# Mutating a nanobody against adenylate kinase

The target is adenylate kinase from *Nocardioides* sp.: MRLIIMGPPGAGKGTQAKYIAEHFKIPAISTGDIFRANVTEGTPLGVEAKRYMDAGEYVPDEVTNRMVRNRIDEPDAVGGFLLDGYPRTVAQVEELDGMIRFTGHRLDAVVCLTVDQDEIVGRLLQRAQVEGRADDTEDVIRRRQDLYLEQTAPLIEIYKQRDLVHEVDGIGEVDEVTARIFQALDVIPES

The starting nanobody, numbered sequentially along its chain: QLQLVETGGGLVKPGGSLRLSCVVSGFSIILYEMAWVRQAPGKELEWVSSIDLIYHLMYYEDSVKGRFTISTDNAKNTLYLQMSSLKPEDTAVYYCARESDYDDGGIYDHWGQGTQVTVSS

This is the structural model for those sequences.
Amino acid sequence: MRLIIMGPPGAGKGTQAKYIAEHFKIPAISTGDIFRANVTEGTPLGVEAKRYMDAGEYVPDEVTNRMVRNRIDEPDAVGGFLLDGYPRTVAQVEELDGMIRFTGHRLDAVVCLTVDQDEIVGRLLQRAQVEGRADDTEDVIRRRQDLYLEQTAPLIEIYKQRDLVHEVDGIGEVDEVTARIFQALDVIPES
Amino acid sequence: QLQLVETGGGLVKPGGSLRLSCVVSGFSIILYEMAWVRQAPGKELEWVSSIDLIYHLMYYEDSVKGRFTISTDNAKNTLYLQMSSLKPEDTAVYYCARESDYDDGGIYDHWGQGTQVTVSS
């Protein structure tokens, strides 16, 4: 099972990614984790990425794409994976397509958690209150949601045109949301 | 031990400029979304700007767009906010913050002590 998960910050994406990964026996892989691992381990790509960053330059997509390719080719990911945070651009959608097709496989689904913005704001404000911090205001949270939606809309449209998108209501208890995700995914043939 | 230390605040006249610095230790700023957040007297926290170097993304709150610039010096592990054309309504304590790595994020969970910016004629 080769999956992408999308959802705005605070939608519960990380919790659901954990349960999806456990259910299908696949790694949950985030772009941030890939970068952190390569940089801290000092891989050739991590050294190259750090050189750009230390020079005050942005890491070229070619470097990012190679890191993702290397990660999904690792032994624990040969049977599938769940990606979070990649692709982030239209060009990267095409790169991921090439990576998966080269191995004789296909992307199986894109899980899009949908949550009303007011619900996400309420969740995040309650979490901040429990932790004894008033660090995230409603305005801060709402702006982060808006930025995410602006950024991901073109990618979701591409995947919808390919009939890969499964929009899943993220409102409810963790178990209820997980059950909706598995209902959407269990009709897809496993490789 | 994670530390974020803001400096560069002060008193400035309207139309003036300041550059805030946030020196970070205990983690690399190139691996996390970093932000500037401010709190005016008697008001709630207001997000000002964010930078994510992994994705080459920089964002600004509408009222500061075109006047403020977020940047980094990665070799010094330092985040900057260049503020120009300052207005009295920019008066606030300015905090440097790092995104949470808990679950799917959505909040900033590491904060500095803040630096005071006062814009007054």

All structures and binding changes here are computed predictions, not laboratory measurements.

## Step 1: H56L and Y59D

In the binder's CDR2, H56 rests against target Y58, while Y59 touches target L147 and hydrogen-bonds to Q151. What happens with leucine and aspartate in their places?

Predicted affinity is about the same, so the starting design remains the parent sequence. The variant cannot be placed reliably on the target, leaving no contacts to explain the result.

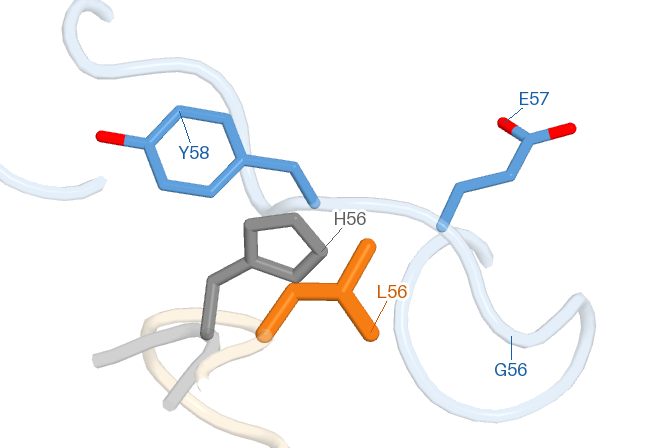
H56L near target G56, E57 and Y58, with the old side chain gray, the new one orange and target residues blue. Throughout, dashed lines are the polar contacts of just the one model drawn; the description keeps to bonds found in a majority of the models.

## Step 2: I30Y and Y59H

Binder I30, in CDR1, touches target M53, and binder Y59 meets target L147 and Q151. How does the design fare with tyrosine at 30 and histidine at 59?

Predicted affinity rises, and both mutations enter the parent sequence. Y30 reaches target V39 as well as M53, while H59 keeps the L147 contact without the hydrogen bond. The tyrosine ring may help by covering more hydrophobic surface, though this step cannot separate the two mutations.

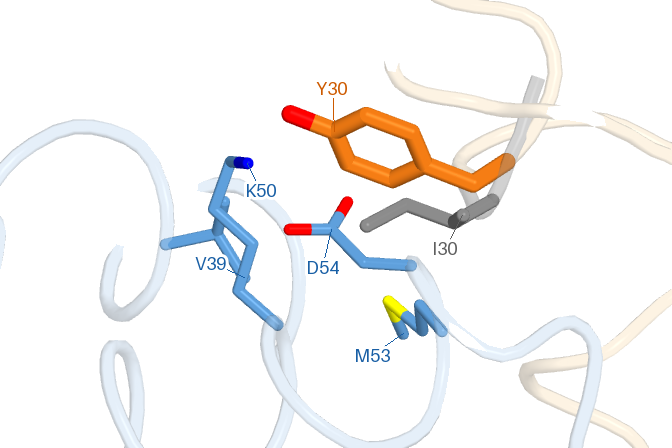
I30Y beside target V39, K50, M53 and D54.

## Step 3: Y55F and G105T

Binder Y55 lies against target T31, G85 and R88 and hydrogen-bonds to the G32 backbone. In CDR3, G105 grazes target P9. What follows from removing the tyrosine's hydroxyl and replacing the glycine with threonine?

The pair gives higher predicted affinity and is carried forward. F55 stays against target T31 and R88, and T105 lightly brushes target G10, L124 and R127. Binder Y30 trades target V39 for F35 and V59, hydrogen-bonding to the latter's backbone. The hydroxyl at 55 seems dispensable, but either mutation could supply the gain.

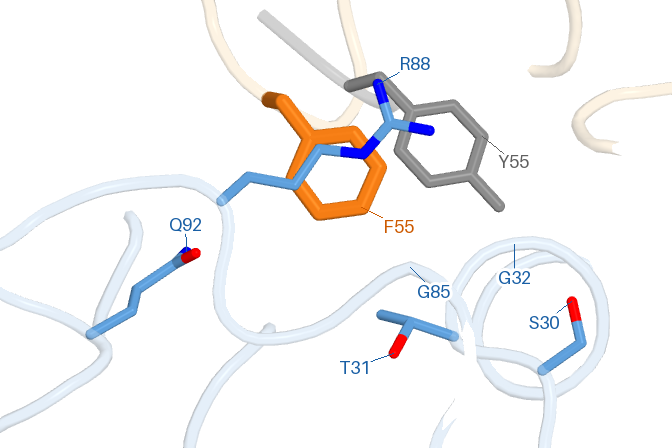
Y55F among target T31, G32, G85 and R88.

## Step 4: I54R and H56G

Binder I54 contacts target F35. Binder H56 touches target Y58 and P60 and hydrogen-bonds to the V59 backbone. What do arginine at 54 and glycine at 56 do?

Predicted affinity falls slightly, and the parent sequence stays. R54 keeps the F35 contact but approaches the target's positively charged R36, while binder G56 hardly reaches Y58. Losing the histidine's contacts is a plausible cost, although it is not tested alone.

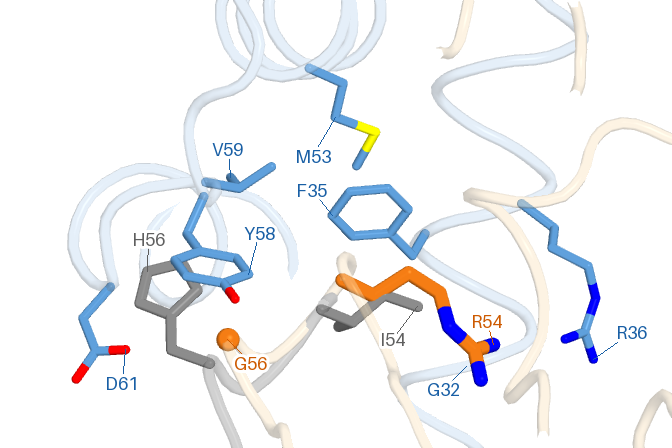
I54R and H56G with target F35, R36, Y58 and V59.

## Step 5: F55L

The ring of binder F55 sits against target T31 and R88. How does leucine compare?

With leucine, predicted affinity is lower, so F55 remains. L55 makes only glancing contact with target G85 and R88. Hydrophobicity alone appears insufficient: a broad, flat ring probably fills the space beside the arginine better than a smaller, branched side chain.

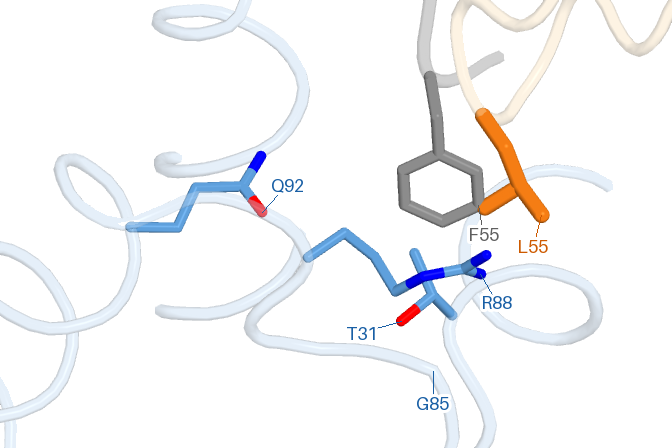
F55L near target T31, G85, R88 and Q92.

## Step 6: H56F and G106D

Binder H56 meets target Y58, V59 and P60, and the backbone of binder G106 hydrogen-bonds to target R144. What is the effect of phenylalanine at 56 with aspartate at 106?

Predicted affinity falls, and neither mutation is kept. The binder shifts, placing F56 against target E57 and Y58. D106 forms salt bridges with target R127 and R133 but also lies near the acidic E131, D135 and D136. Repulsion and the lost hydrogen bonds may outweigh the new attraction.

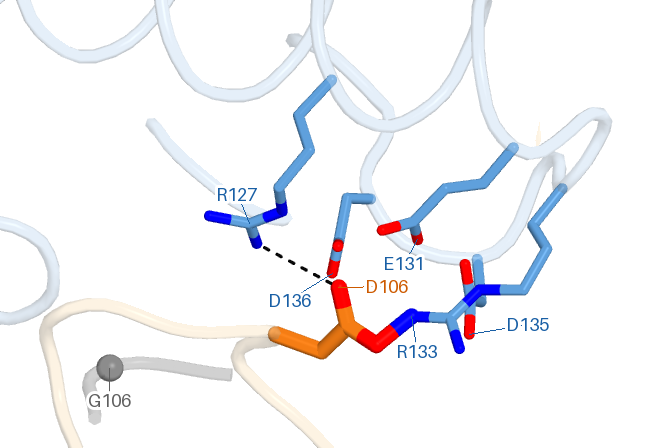
G106D among target R127, E131, R133, D135 and D136, with the old binder laid onto the new pose.

## Step 7: I54S and G106I

Binder I54 leans on target F35, and binder G106 bonds through its backbone to target R144. What if the first becomes a small, polar serine and the second a bulky isoleucine?

Predicted affinity is far lower, and the parent sequence is unchanged. No dependable pose emerges, so any explanation is tentative. Serine may give up useful packing, and position 106 may need glycine's small size or flexibility.

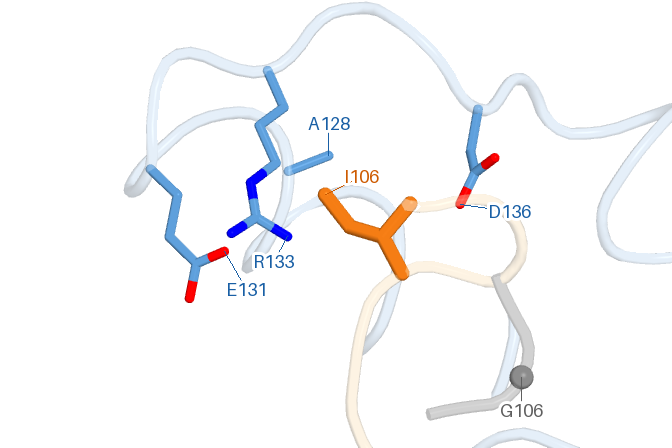
G106I near target A128, E131, R133 and D136, with the old binder superimposed on the new pose.

## Step 8: Y30I

Binder Y30 touches target F35, M53 and V59 and hydrogen-bonds to the V59 backbone. What does restoring the original isoleucine do?

Predicted affinity falls, so tyrosine stays. Of those target residues, I30 reaches only M53. This single mutation shows that Y30 contributes in the model, probably because its ring spans more of the hydrophobic patch.

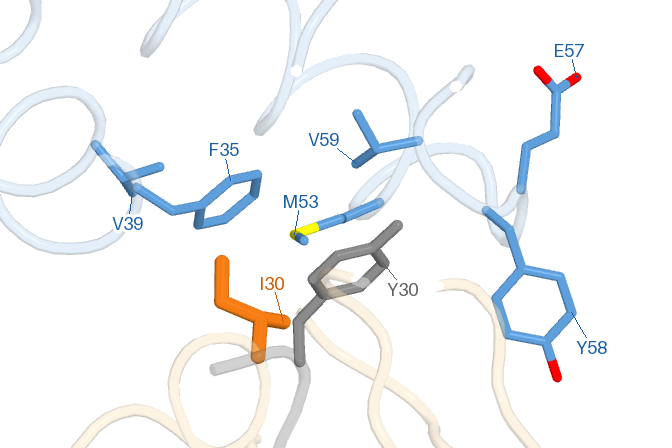
Y30I with target F35, V39, M53 and V59.

## Step 9: H56Y and Y102E

Binder H56 contacts target Y58, V59 and P60, whereas Y102 in CDR3 has no consistent partner. How do tyrosine at 56 and glutamate at 102 affect the design?

Predicted affinity is essentially unchanged, and the parent sequence is retained. Y56 still lies against target Y58, and E102 finds no lasting contact either. Both positions seem to allow some variation, unless opposing effects cancel.

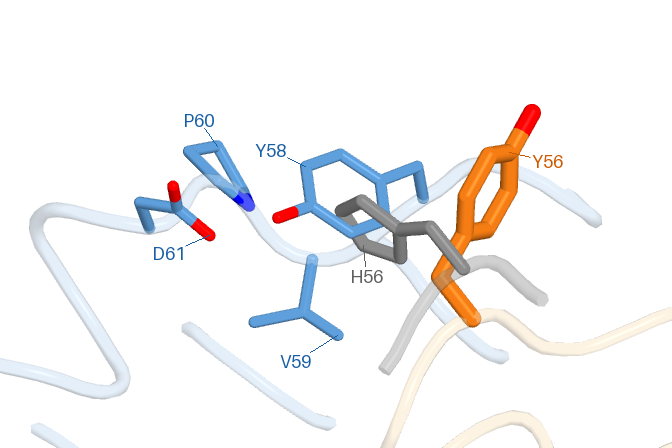
H56Y beside target Y58, V59, P60 and D61.

## Step 10: F55A and D103W

Binder F55 rests on target T31 and R88, while D103 in CDR3 sits near the like-charged target D84. What comes of shrinking the first to alanine and enlarging the second to tryptophan?

The result is lower predicted affinity, and both mutations are dropped. A55 retains only R88. W103 spreads across target K13, G14, A17, A28, I29, S30 and D84, yet this does not yield a net gain. Losing the ring at 55 is a likely cost, as with F55L, and tryptophan may also suit its partly charged surroundings poorly.

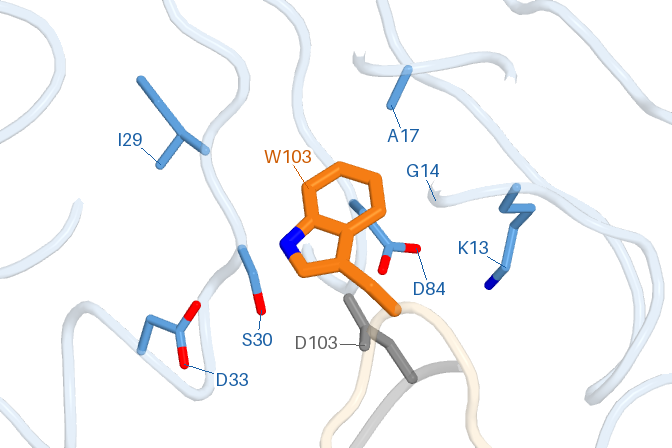
D103W among target K13, G14, A17, I29, S30 and D84.

## Step 11: L57H and Y108F

Binder L57 skims target R88 and Q151, and binder Y108 lies against target V140 and R144. What happens with histidine at 57 and phenylalanine at 108?

Predicted affinity falls, leaving the parent sequence as it is. In a shifted pose, H57 hydrogen-bonds to target R88 and Q151, while F108 keeps both neighbors and adds a backbone hydrogen bond to target R133. These local contacts do not explain the decline.

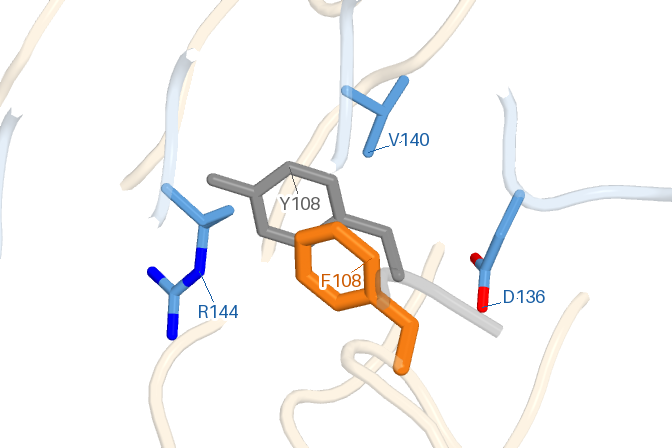
Y108F near target D136, V140 and R144.

## Step 12: I54R

Binder I54 touches target F35. What does arginine do here when binder H56 is left in place?

Predicted affinity rises, and I54R joins the parent sequence. R54 still contacts F35, despite the nearby positive charge of target R36. Binder L53 gains target M53 and G56, while binder Y30 exchanges F35 and V59 for K50. The benefit may come from this repacking, and the comparison points to H56G as the liability in step 4.

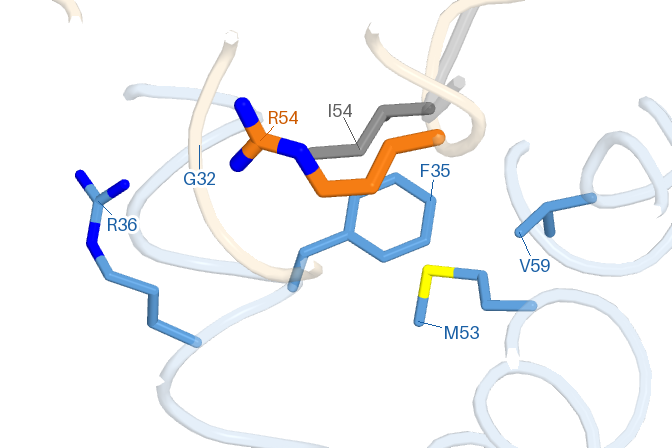
I54R with target G32, F35, R36 and M53.

## Step 13: L53R and I107L

Binder L53 lies against target M53, G56, E57 and Y58, its backbone bonded to that of V59. Binder I107 nestles among target P9, L124, V140, I141 and R144. How do arginine at 53 and leucine at 107 fare?

Predicted affinity falls sharply, and neither is adopted. R53 keeps the backbone bond but loses target M53 and E57, while L107 loses target P9 and L124. Poorer hydrophobic packing at either site could be responsible.

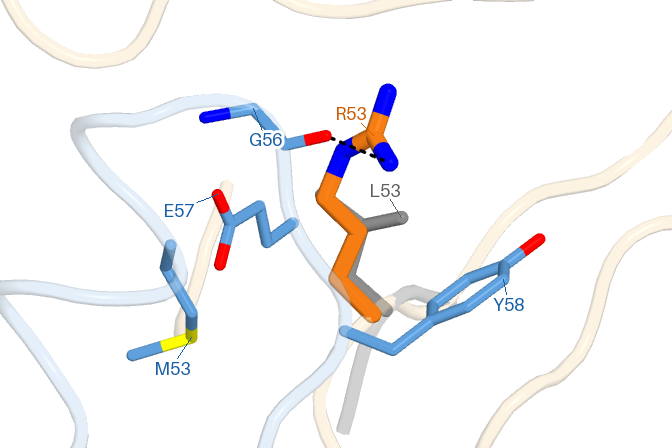
L53R beside target M53, G56, E57 and Y58.

## Step 14: D103E

Binder D103 now sits in the target's glycine-rich loop, hydrogen-bonding to the backbones of G10, G12, K13 and G14. What does glutamate, with the same charge and one more methylene, change?

Predicted affinity is lower, so aspartate stays. E103 leaves the loop for a hydrogen bond to target S30 and a salt bridge with R36, close to the acidic D33. Backbone amides can cradle a well-placed carboxylate, and glutamate is probably too long for that fit.

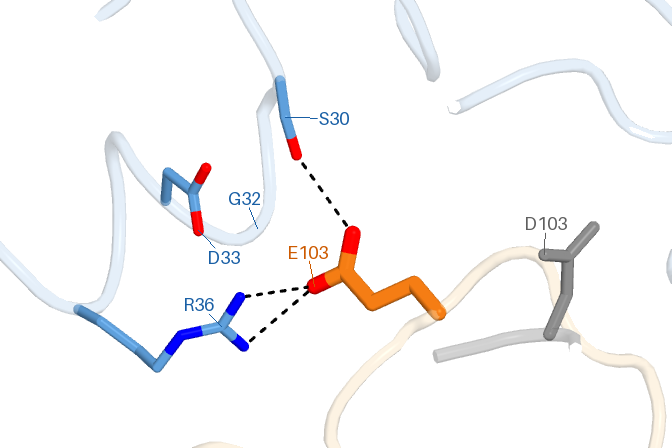
D103E near target S30, D33 and R36, with the old binder overlaid on the new pose.

## Step 15: L57E and I107L

Binder L57 lightly touches target Y58 and Q151, and binder I107 contacts target P9, L124, V140, I141 and R144. What results from glutamate at 57 and leucine at 107?

Predicted affinity falls, and the parent sequence stands. E57 gains a salt bridge with target R88 and a hydrogen bond to Q151, but L107 loses target P9, L124 and V140. Both variants containing I107L decline, suggesting that isoleucine's branching matters, although neither isolates it.

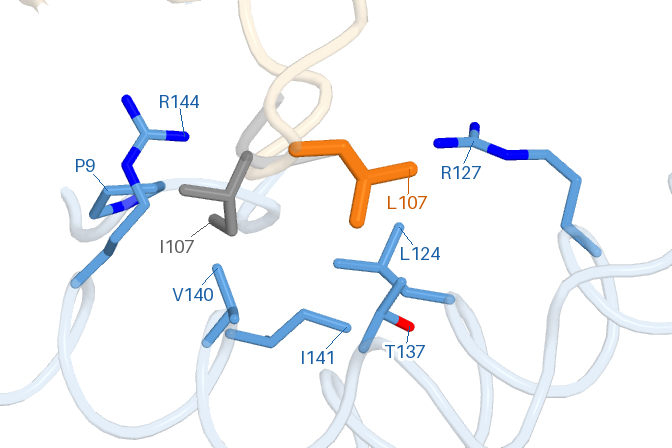
I107L among target P9, L124, T137, V140, I141 and R144.

## What the predictions favor

The best design comes from step 12 and carries I30Y, I54R, Y55F, Y59H and G105T. Its predicted affinity is far higher than the starting nanobody's, and its interface is modelled with moderate confidence.

Its sequence is: QLQLVETGGGLVKPGGSLRLSCVVSGFSIYLYEMAWVRQAPGKELEWVSSIDLRFHLMHYEDSVKGRFTISTDNAKNTLYLQMSSLKPEDTAVYYCARESDYDDTGIYDHWGQGTQVTVSS

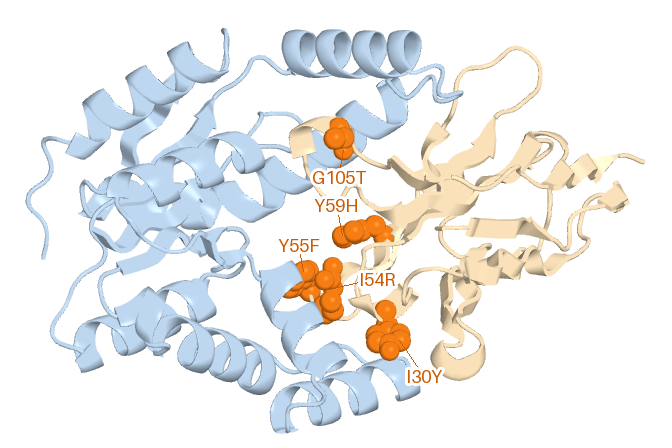
The final complex, with the target pale blue, the binder pale orange and side chains that differ from the start as orange spheres.

The predictions favor aromatic rings at two binder positions: tyrosine at 30, over the patch around target M53, and phenylalanine at 55, against target T31, F35 and R88. They prefer aspartate to glutamate at 103, in the target's glycine-rich loop, and arginine to isoleucine at 54, beside target F35. Single mutations support each of these preferences.

Paired mutations suggest, less firmly, keeping the binder's hydrophobic L53 and I107, glycine at 106, and a side chain at 56 that reaches target Y58. Binder E33 forms a salt bridge with target R144, and framework residues L45, W47 and W111 contact the target between D135 and R143, but their importance is untested.

The predictions argue against shrinking the rings at 30 and 55, lengthening the acid at 103, or trading close packing for extra charged contacts. Several variants gain salt bridges or hydrogen bonds and still lose predicted affinity, so each new contact needs weighing against those it displaces.